# Mutations in a minibinder against cellular retinoic acid-binding protein 1

A phenylalanine projects from a helix of the target, cellular retinoic acid-binding protein 1 from Euteleosteomorpha, toward an 84-residue minibinder. All statements about binding here derive from predictions of the interface, with structures and outcomes alike computed rather than measured.

Target sequence: MICKMEKKCADFSGKWKMKSSENFEELLKALGVNVFLRKIAVTAASSPAVEISQQDETLSIKTSTSVRTTNVSFTVGQSFNEATVDGRPCTSFPKWETDQKISCEQTLQKGDGPKTSWTRELTNDGELILTMTAGDVVCTRVYERE

Starting binder sequence: GPITYELVRAAFREEAEKIVEEPEPKEYFEEIMREARGFLEKMRKGEPLEDEEAYFVGNLTAEELETLIDDFQEIFEEVYRRRQ

Backbone model:
């Protein structure tokens, strides 16, 4: 693990507001979400509020929209349960890809579907980049600290 | 914040314009709405939603979901009629 020697890994803590979002509806379509739900999700959830608290390599992430609130807690390097971006239960396997980037592969707990994953990266300019992947489709969301 | 029905209605209209270009527009539209009405039925019966269902509508009341369903139905019928 590249971030273990002196606690030099990124600190994602903060309140984050979304600055841009690309391909979110395309991501949902790739996951088989029907158009009625997609239009609600994209329109009603256009301004998610994200709050992250982090201690060492343990993160708690709260994401809130008018249609959904989620909370997840995990320690990087340890698997945990959450839901895919379209709400299906999965086991997530987060790891440091770099000292500024967490990557996370997901395995569905039941059933089959497109391969999903996400990354969270803190840029040198202090922005948070979230990618979410379903099959060949990548959604990119950029957040700035409030 | 609260759901913005005006923005969702505009998005529904844009999508209805695409749906009426389908080979079987009424049948395609009703397939979409059958799934949506299934969610509403579960909420009214007090049945637990599947995780994916709760993801998209979990913060909505049954009344709010019904309003959105009725809005899309009305918009589609208007757009379809105009195409005639």
């Amino acid at each position: 693990m590249i971030c273990k020697m002196e606690k030099k890994c990124a600190d994602f803590s903060g309140k984050w507001k979304m600055k841009s979002s690309e391909n979110f509806e395309e991501l949902l379509k790739a996951l088989g979400v029907n158009v009625f739900l997609r239009k609600i999700a994209v329109t009603a959830a256009s301004s998610p509020a994200v709050e992250i608290s982090q201690q060492d390599e343990t993160l708690s992430i709260k994401t809130s929209t008018s249609v959904r609130t989620t909370n997840v807690s995990f320690t990087v390097g340890q698997s945990f349960n959450e839901a895919t971006v379209d709400g299906r239960p999965c086991t997530s396997f987060p790891k440091w890809e770099t000292d500024q980037k967490i990557s996370c592969e997901q395995t569905l707990q039941k059933g089959d579907g497109p391969k999903t994953s996400w990354t969270r990266e803190l840029t040198n300019d202090g922005e948070l980049i979230l990618t979410m992947t379903a099959g060949d489709v990548v959604c990119t969301r950029v957040y700035e600290r409030e | 914040g609260p759901i913005t029905y005006e923005l969702v209605r505009a998005a529904f209209r844009e999508e209805a314009e695409k749906i009426v270009e389908e080979p079987e527009p009424k049948e395609y539209f009703e397939e979409i709405m059958r799934e949506a009405r299934g969610f509403l039925e579960k909420m009214r019966k007090g049945e637990p939603l599947e995780d994916e269902e709760a993801y998209f509508v979990g913060n909505l009341t049954a009344e709010e979901l019904e309003t959105l369903i009725d809005d899309f139905q009305e918009i589609f019928e208007e757009v379809y009629r105009r195409r005639q």

Initially, binder F12, A36, L65, L68, I69 and F72 surround that phenylalanine, target F36. Each step mutates the baseline, the best binder so far, and is compared with it.

## Step 1: D51E and Y55F

For the D51E/Y55F variant, predicted binding strength persists. In binder helix 3, F55 loses tyrosine's hydrogen bond to the target V85 backbone but retains its packing, suggesting that the hydroxyl is dispensable. The longer E51 reaches target P89. Neither mutation is kept.

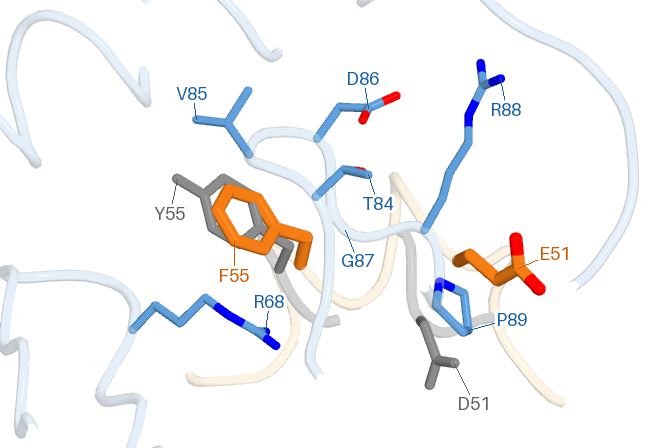
Y55F and D51E near target R68, V85 and P89, with old side chains gray, new ones orange and target residues blue. Only one of the repeated predictions is pictured each time, with dashes for its possible hydrogen bonds; the text goes by what most predictions agree on, which may be fewer bonds.

## Step 2: I3L and F56I

The I3L/F56I mutant shows enhanced predicted binding and becomes the baseline. Binder L3 still meets target A44. In helix 3, I56 keeps target V33, L37 and A41 but releases L28 and D86. A compact aliphatic group may suit this hydrophobic patch, although neither mutation is tested alone.

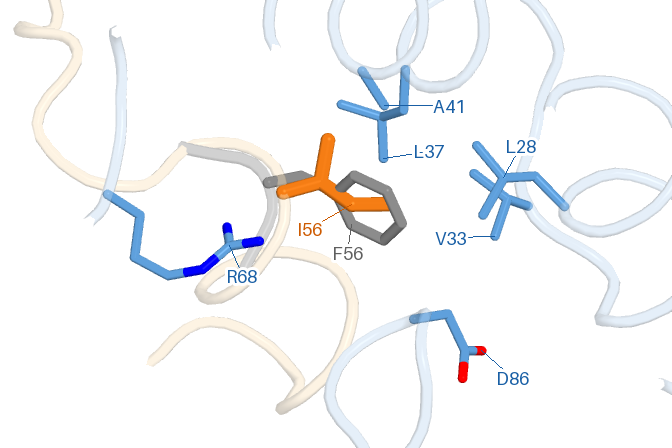
F56I among target L28, V33, L37, A41 and D86.

## Step 3: V8D and N59I

With V8D and N59I, the modelled interaction is undermined. Binder V8, in helix 1, rests against target T43, whereas aspartate makes no stable contact, perhaps because its charge favors water. Loop residue I59 still touches target V67 but loses their backbone hydrogen bond. The baseline stands.

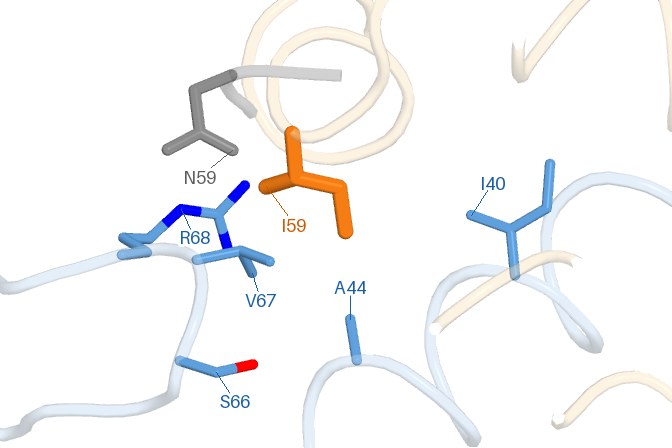
N59I near target S66, V67 and R68.

## Step 4: F12G and L65P

F12G and L65P leave a far weaker predicted binder and are discarded. Both original side chains contact target F36, and the variant cannot be placed reliably. Glycine removes an aromatic ring from helix 1 and proline may distort helix 4, plausibly dismantling the cradle around the phenylalanine.

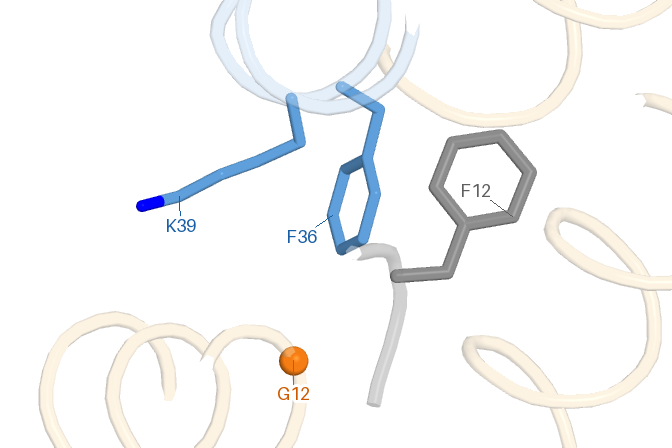
F12G beside target F36 and K39.

## Step 5: E15K and I56R

E15K with I56R is a strongly affinity-reducing change in the prediction and is dropped. No dependable bound arrangement emerges. Binder E15 forms a salt bridge with target K39, which lysine would probably repel, while R56 would bring charge to the hydrophobic patch around target L37.

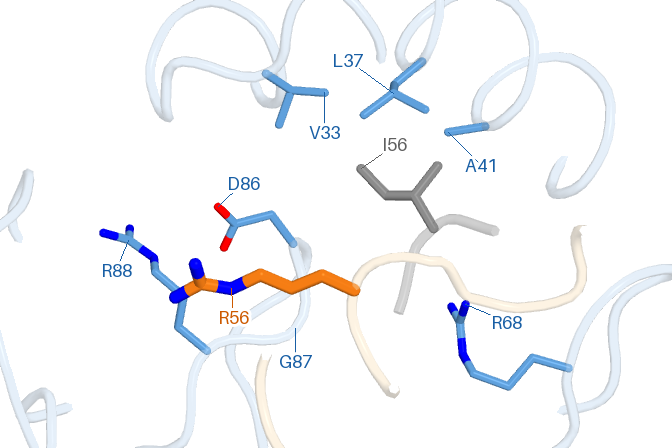
I56R, overlaid on the baseline pose, near target V33, L37 and A41.

## Step 6: N59D and F72Y

Predicted affinity for N59D/F72Y is unaltered. Aspartate, close to asparagine in shape, maintains the packing and backbone hydrogen bond with target V67. In helix 4, Y72 settles against target F36, which phenylalanine only grazes, without evident benefit. The baseline is unchanged.

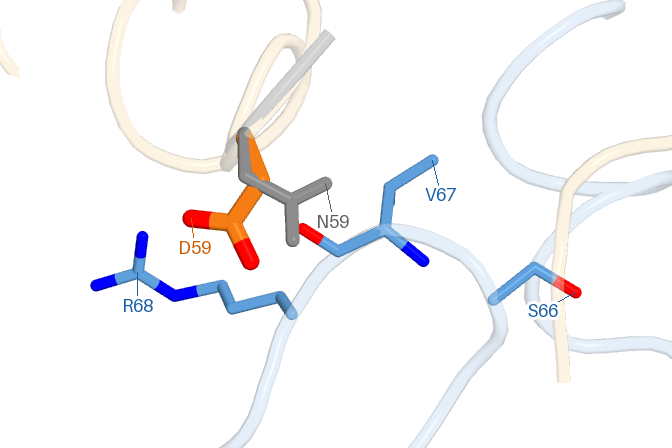
N59D alongside target S66, V67 and R68.

## Step 7: A11W and E15D

For the A11W/E15D variant, computed binding strength shrinks, and neither mutation is kept. The binder shifts, with bulky W11 meeting target T43 and S46 instead of K39. The shorter D15 retains the salt bridge but loses packing against target V35 and K39, so charge pairing alone may be insufficient.

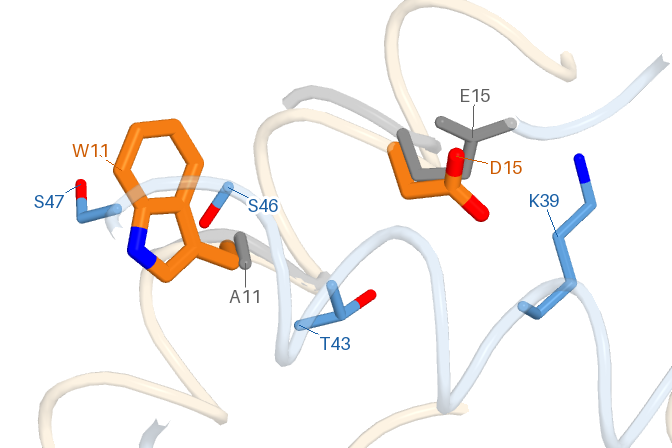
E15D and A11W near target K39, T43 and S46, with the old binder overlaid on the new pose.

## Step 8: D51L and I56H

In the D51L/I56H mutant, predicted binding is preserved. Binder L51 stays against target P89 but forfeits aspartate's salt bridge to target K110. H56 exchanges target A41 for D86, hydrogen-bonding to its backbone. These changes may offset each other, and the baseline stands.

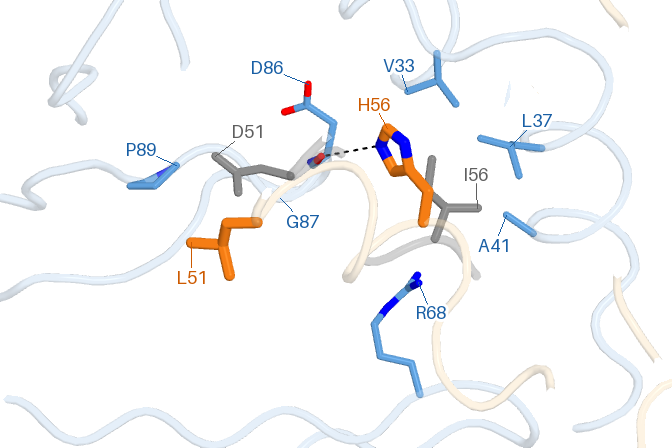
I56H and D51L with target V33, L37, D86 and P89.

## Step 9: E15V and E35D

Owing to E15V and E35D, the modelled interaction is severely undermined. Valine preserves packing with target V35 and K39 but cannot form the salt bridge. In binder helix 2, the shorter D35 loses the hydrogen bond to target N34. Either polar loss may contribute, and the pair is discarded.

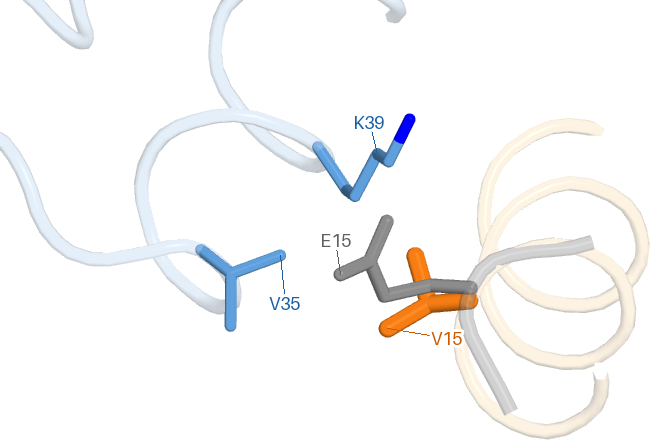
E15V beside target V35 and K39.

## Step 10: G1Q and V57Y

G1Q and V57Y leave an about equally good predicted binder. The larger Y57 extends from helix 3 to target L37, while terminal Q1 finds no lasting partner. Binder I56 loses target A41, possibly cancelling the added packing. Neither mutation is carried forward.

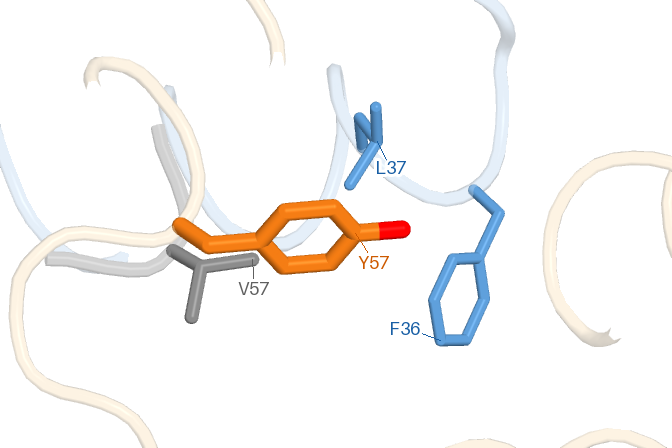
V57Y near target F36 and L37.

## Step 11: E52A and Y55L

E52A with Y55L is computed to be affinity-neutral, so the baseline remains. In a shifted pose, A52 makes a backbone hydrogen bond with target D86. L55 loses target T70 but retains R68, D86 and G87, suggesting that this surface does not require an aromatic partner.

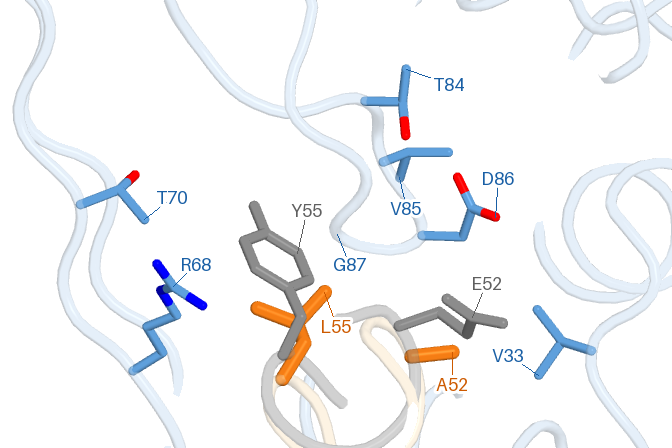
Y55L and E52A near target R68, T70, D86 and G87.

## Step 12: G1Q and P2K

Predicted affinity for G1Q/P2K is greatly improved, and this variant becomes the baseline. Both positions only skim target S66 before and after, so their own contacts do not explain the gain. Elsewhere, binder L3 gains target V67, binder F12 gains target I40, and the binder I32 backbone hydrogen-bonds to target N34. Replacing glycine and proline may let the terminus settle differently.

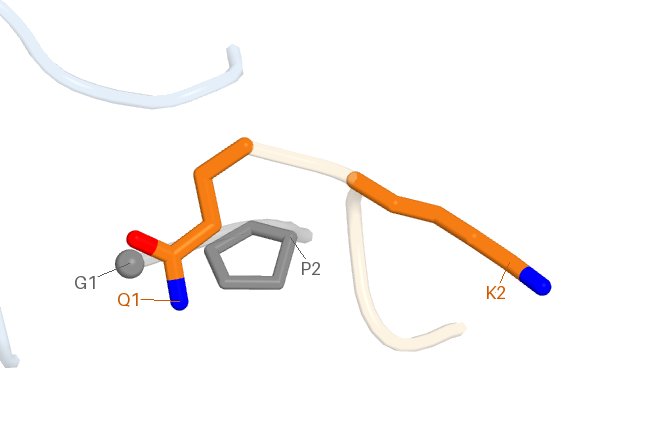
G1Q and P2K, with the old binder overlaid on the new pose and no target residue near enough to draw.

## Step 13: E52Q and L65V

For the E52Q/L65V variant, predicted binding strength grows, and both mutations enter the baseline. Whereas E52 hardly reaches target D86, Q52 hydrogen-bonds to it and to the target L31 backbone, and lies against target V33. A neutral amide plausibly suits the acidic neighbor better. The smaller V65 still contacts target F36 and may also contribute.

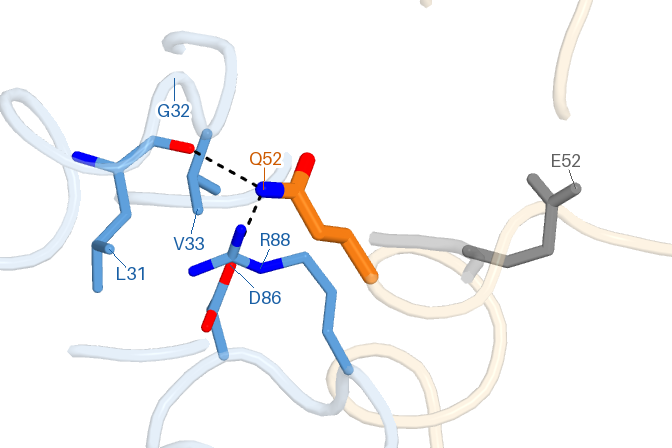
E52Q among target L31, V33 and D86.

## Step 14: L3T and L60Y

The L3T/L60Y mutant shows diminished predicted binding and is dropped. Smaller, polar T3 loses leucine's packing against target T43 and A44. Loop residue Y60 retains target I40 and V67, but neighboring N59 detaches from target V67, perhaps displaced by the ring.

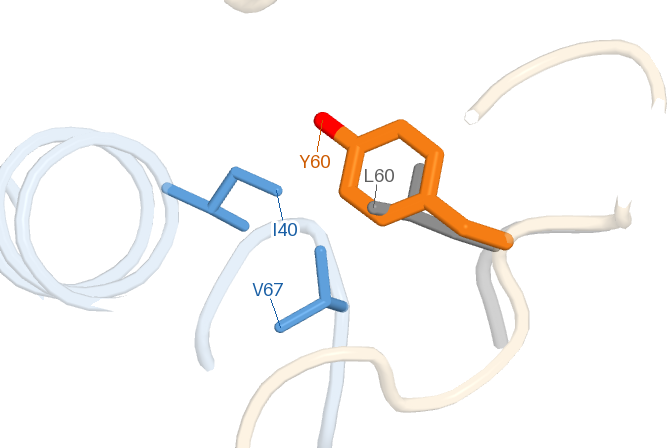
L60Y beside target I40 and V67.

## Step 15: T4D and A54E

With T4D and A54E, the modelled interaction is essentially undisturbed. Binder position 4 remains at the fringe of target T43. E54 hydrogen-bonds to target R68 through its backbone, which requires no acidic side chain, while gains and losses elsewhere may balance. The baseline stands.

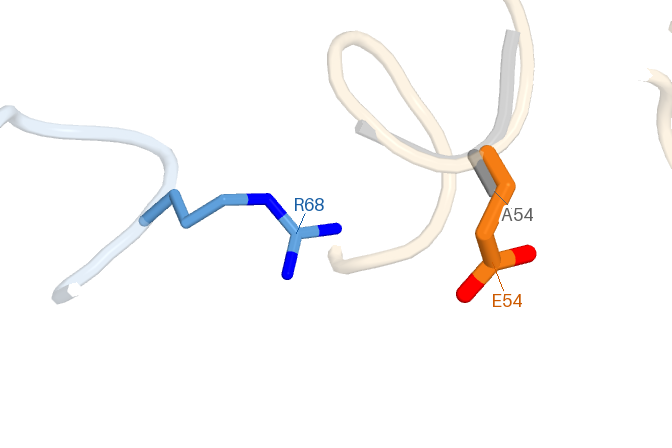
A54E next to target R68.

## Step 16: K2L and L60K

K2L and L60K leave a weaker predicted binder and are not kept. L2 has no stable target contact. K60 largely withdraws from target I40 and V67, consistent with a charge fitting poorly against nonpolar side chains, and binder N59 again loses target V67.

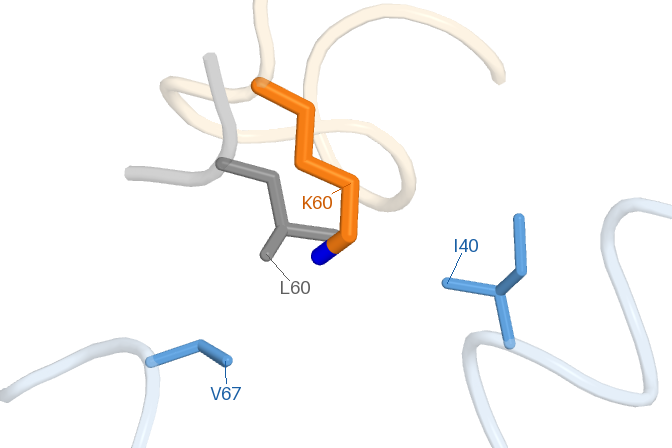
L60K near target I40 and V67.

## Step 17: I32Y and N59I

I32Y with N59I is predicted to be a strongly affinity-reducing change and is discarded. Y32, in helix 2, still meets target V35, and I59 keeps its packing and backbone bond with target V67. Binder I56 loses target I40, but the contacts do not readily explain so large a decline.

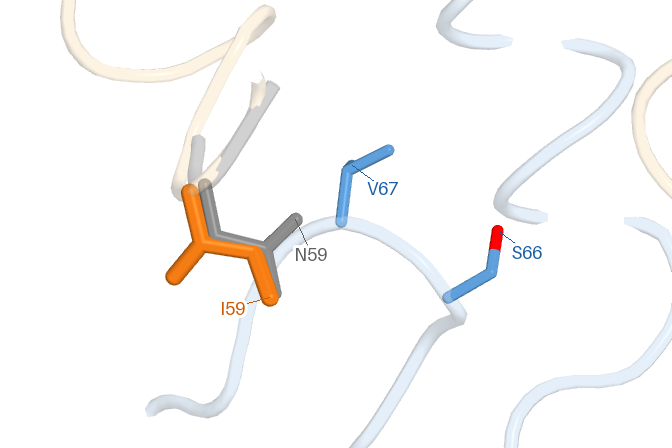
N59I beside target S66 and V67.

## The design carrying G1Q, P2K, I3L, E52Q, F56I and L65V

The best design is the step 13 baseline, which also inherits the mutations of steps 2 and 12. It has a confidently modelled interface and is predicted to bind far better than the start.

Final binder sequence: QKLTYELVRAAFREEAEKIVEEPEPKEYFEEIMREARGFLEKMRKGEPLEDQEAYIVGNLTAEEVETLIDDFQEIFEEVYRRRQ

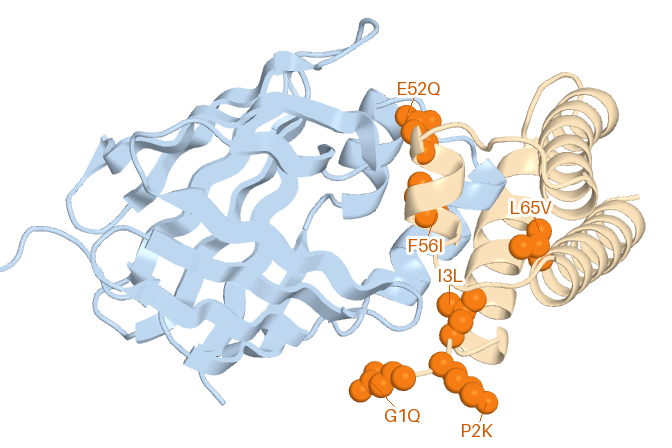
The final complex, with the target pale blue, the binder pale orange and side chains that differ from the start as orange spheres.

The predictions favor hydrophobic cover for target F36, supplied by binder F12, A36, V65, L68 and I69. They also favor aliphatic side chains at binder positions 3, 8, 56 and 60, covering the target's helical face from L37 to A44 and nearby V67. Around this core, the preferred polar residues are glutamate at 15, pairing with target K39, and glutamine at 52, meeting target D86. Position 59 accepts asparagine or aspartate, position 55 accepts aromatic residues or leucine, and the terminal Q1/K2 pair is favored for unclear reasons.

Because mutations come in pairs, individual liabilities remain inferences. The predictions disfavor variants that replace E15, strip the ring from position 12 while putting proline into helix 4, introduce charge at 8 or 60, or place isoleucine at 59.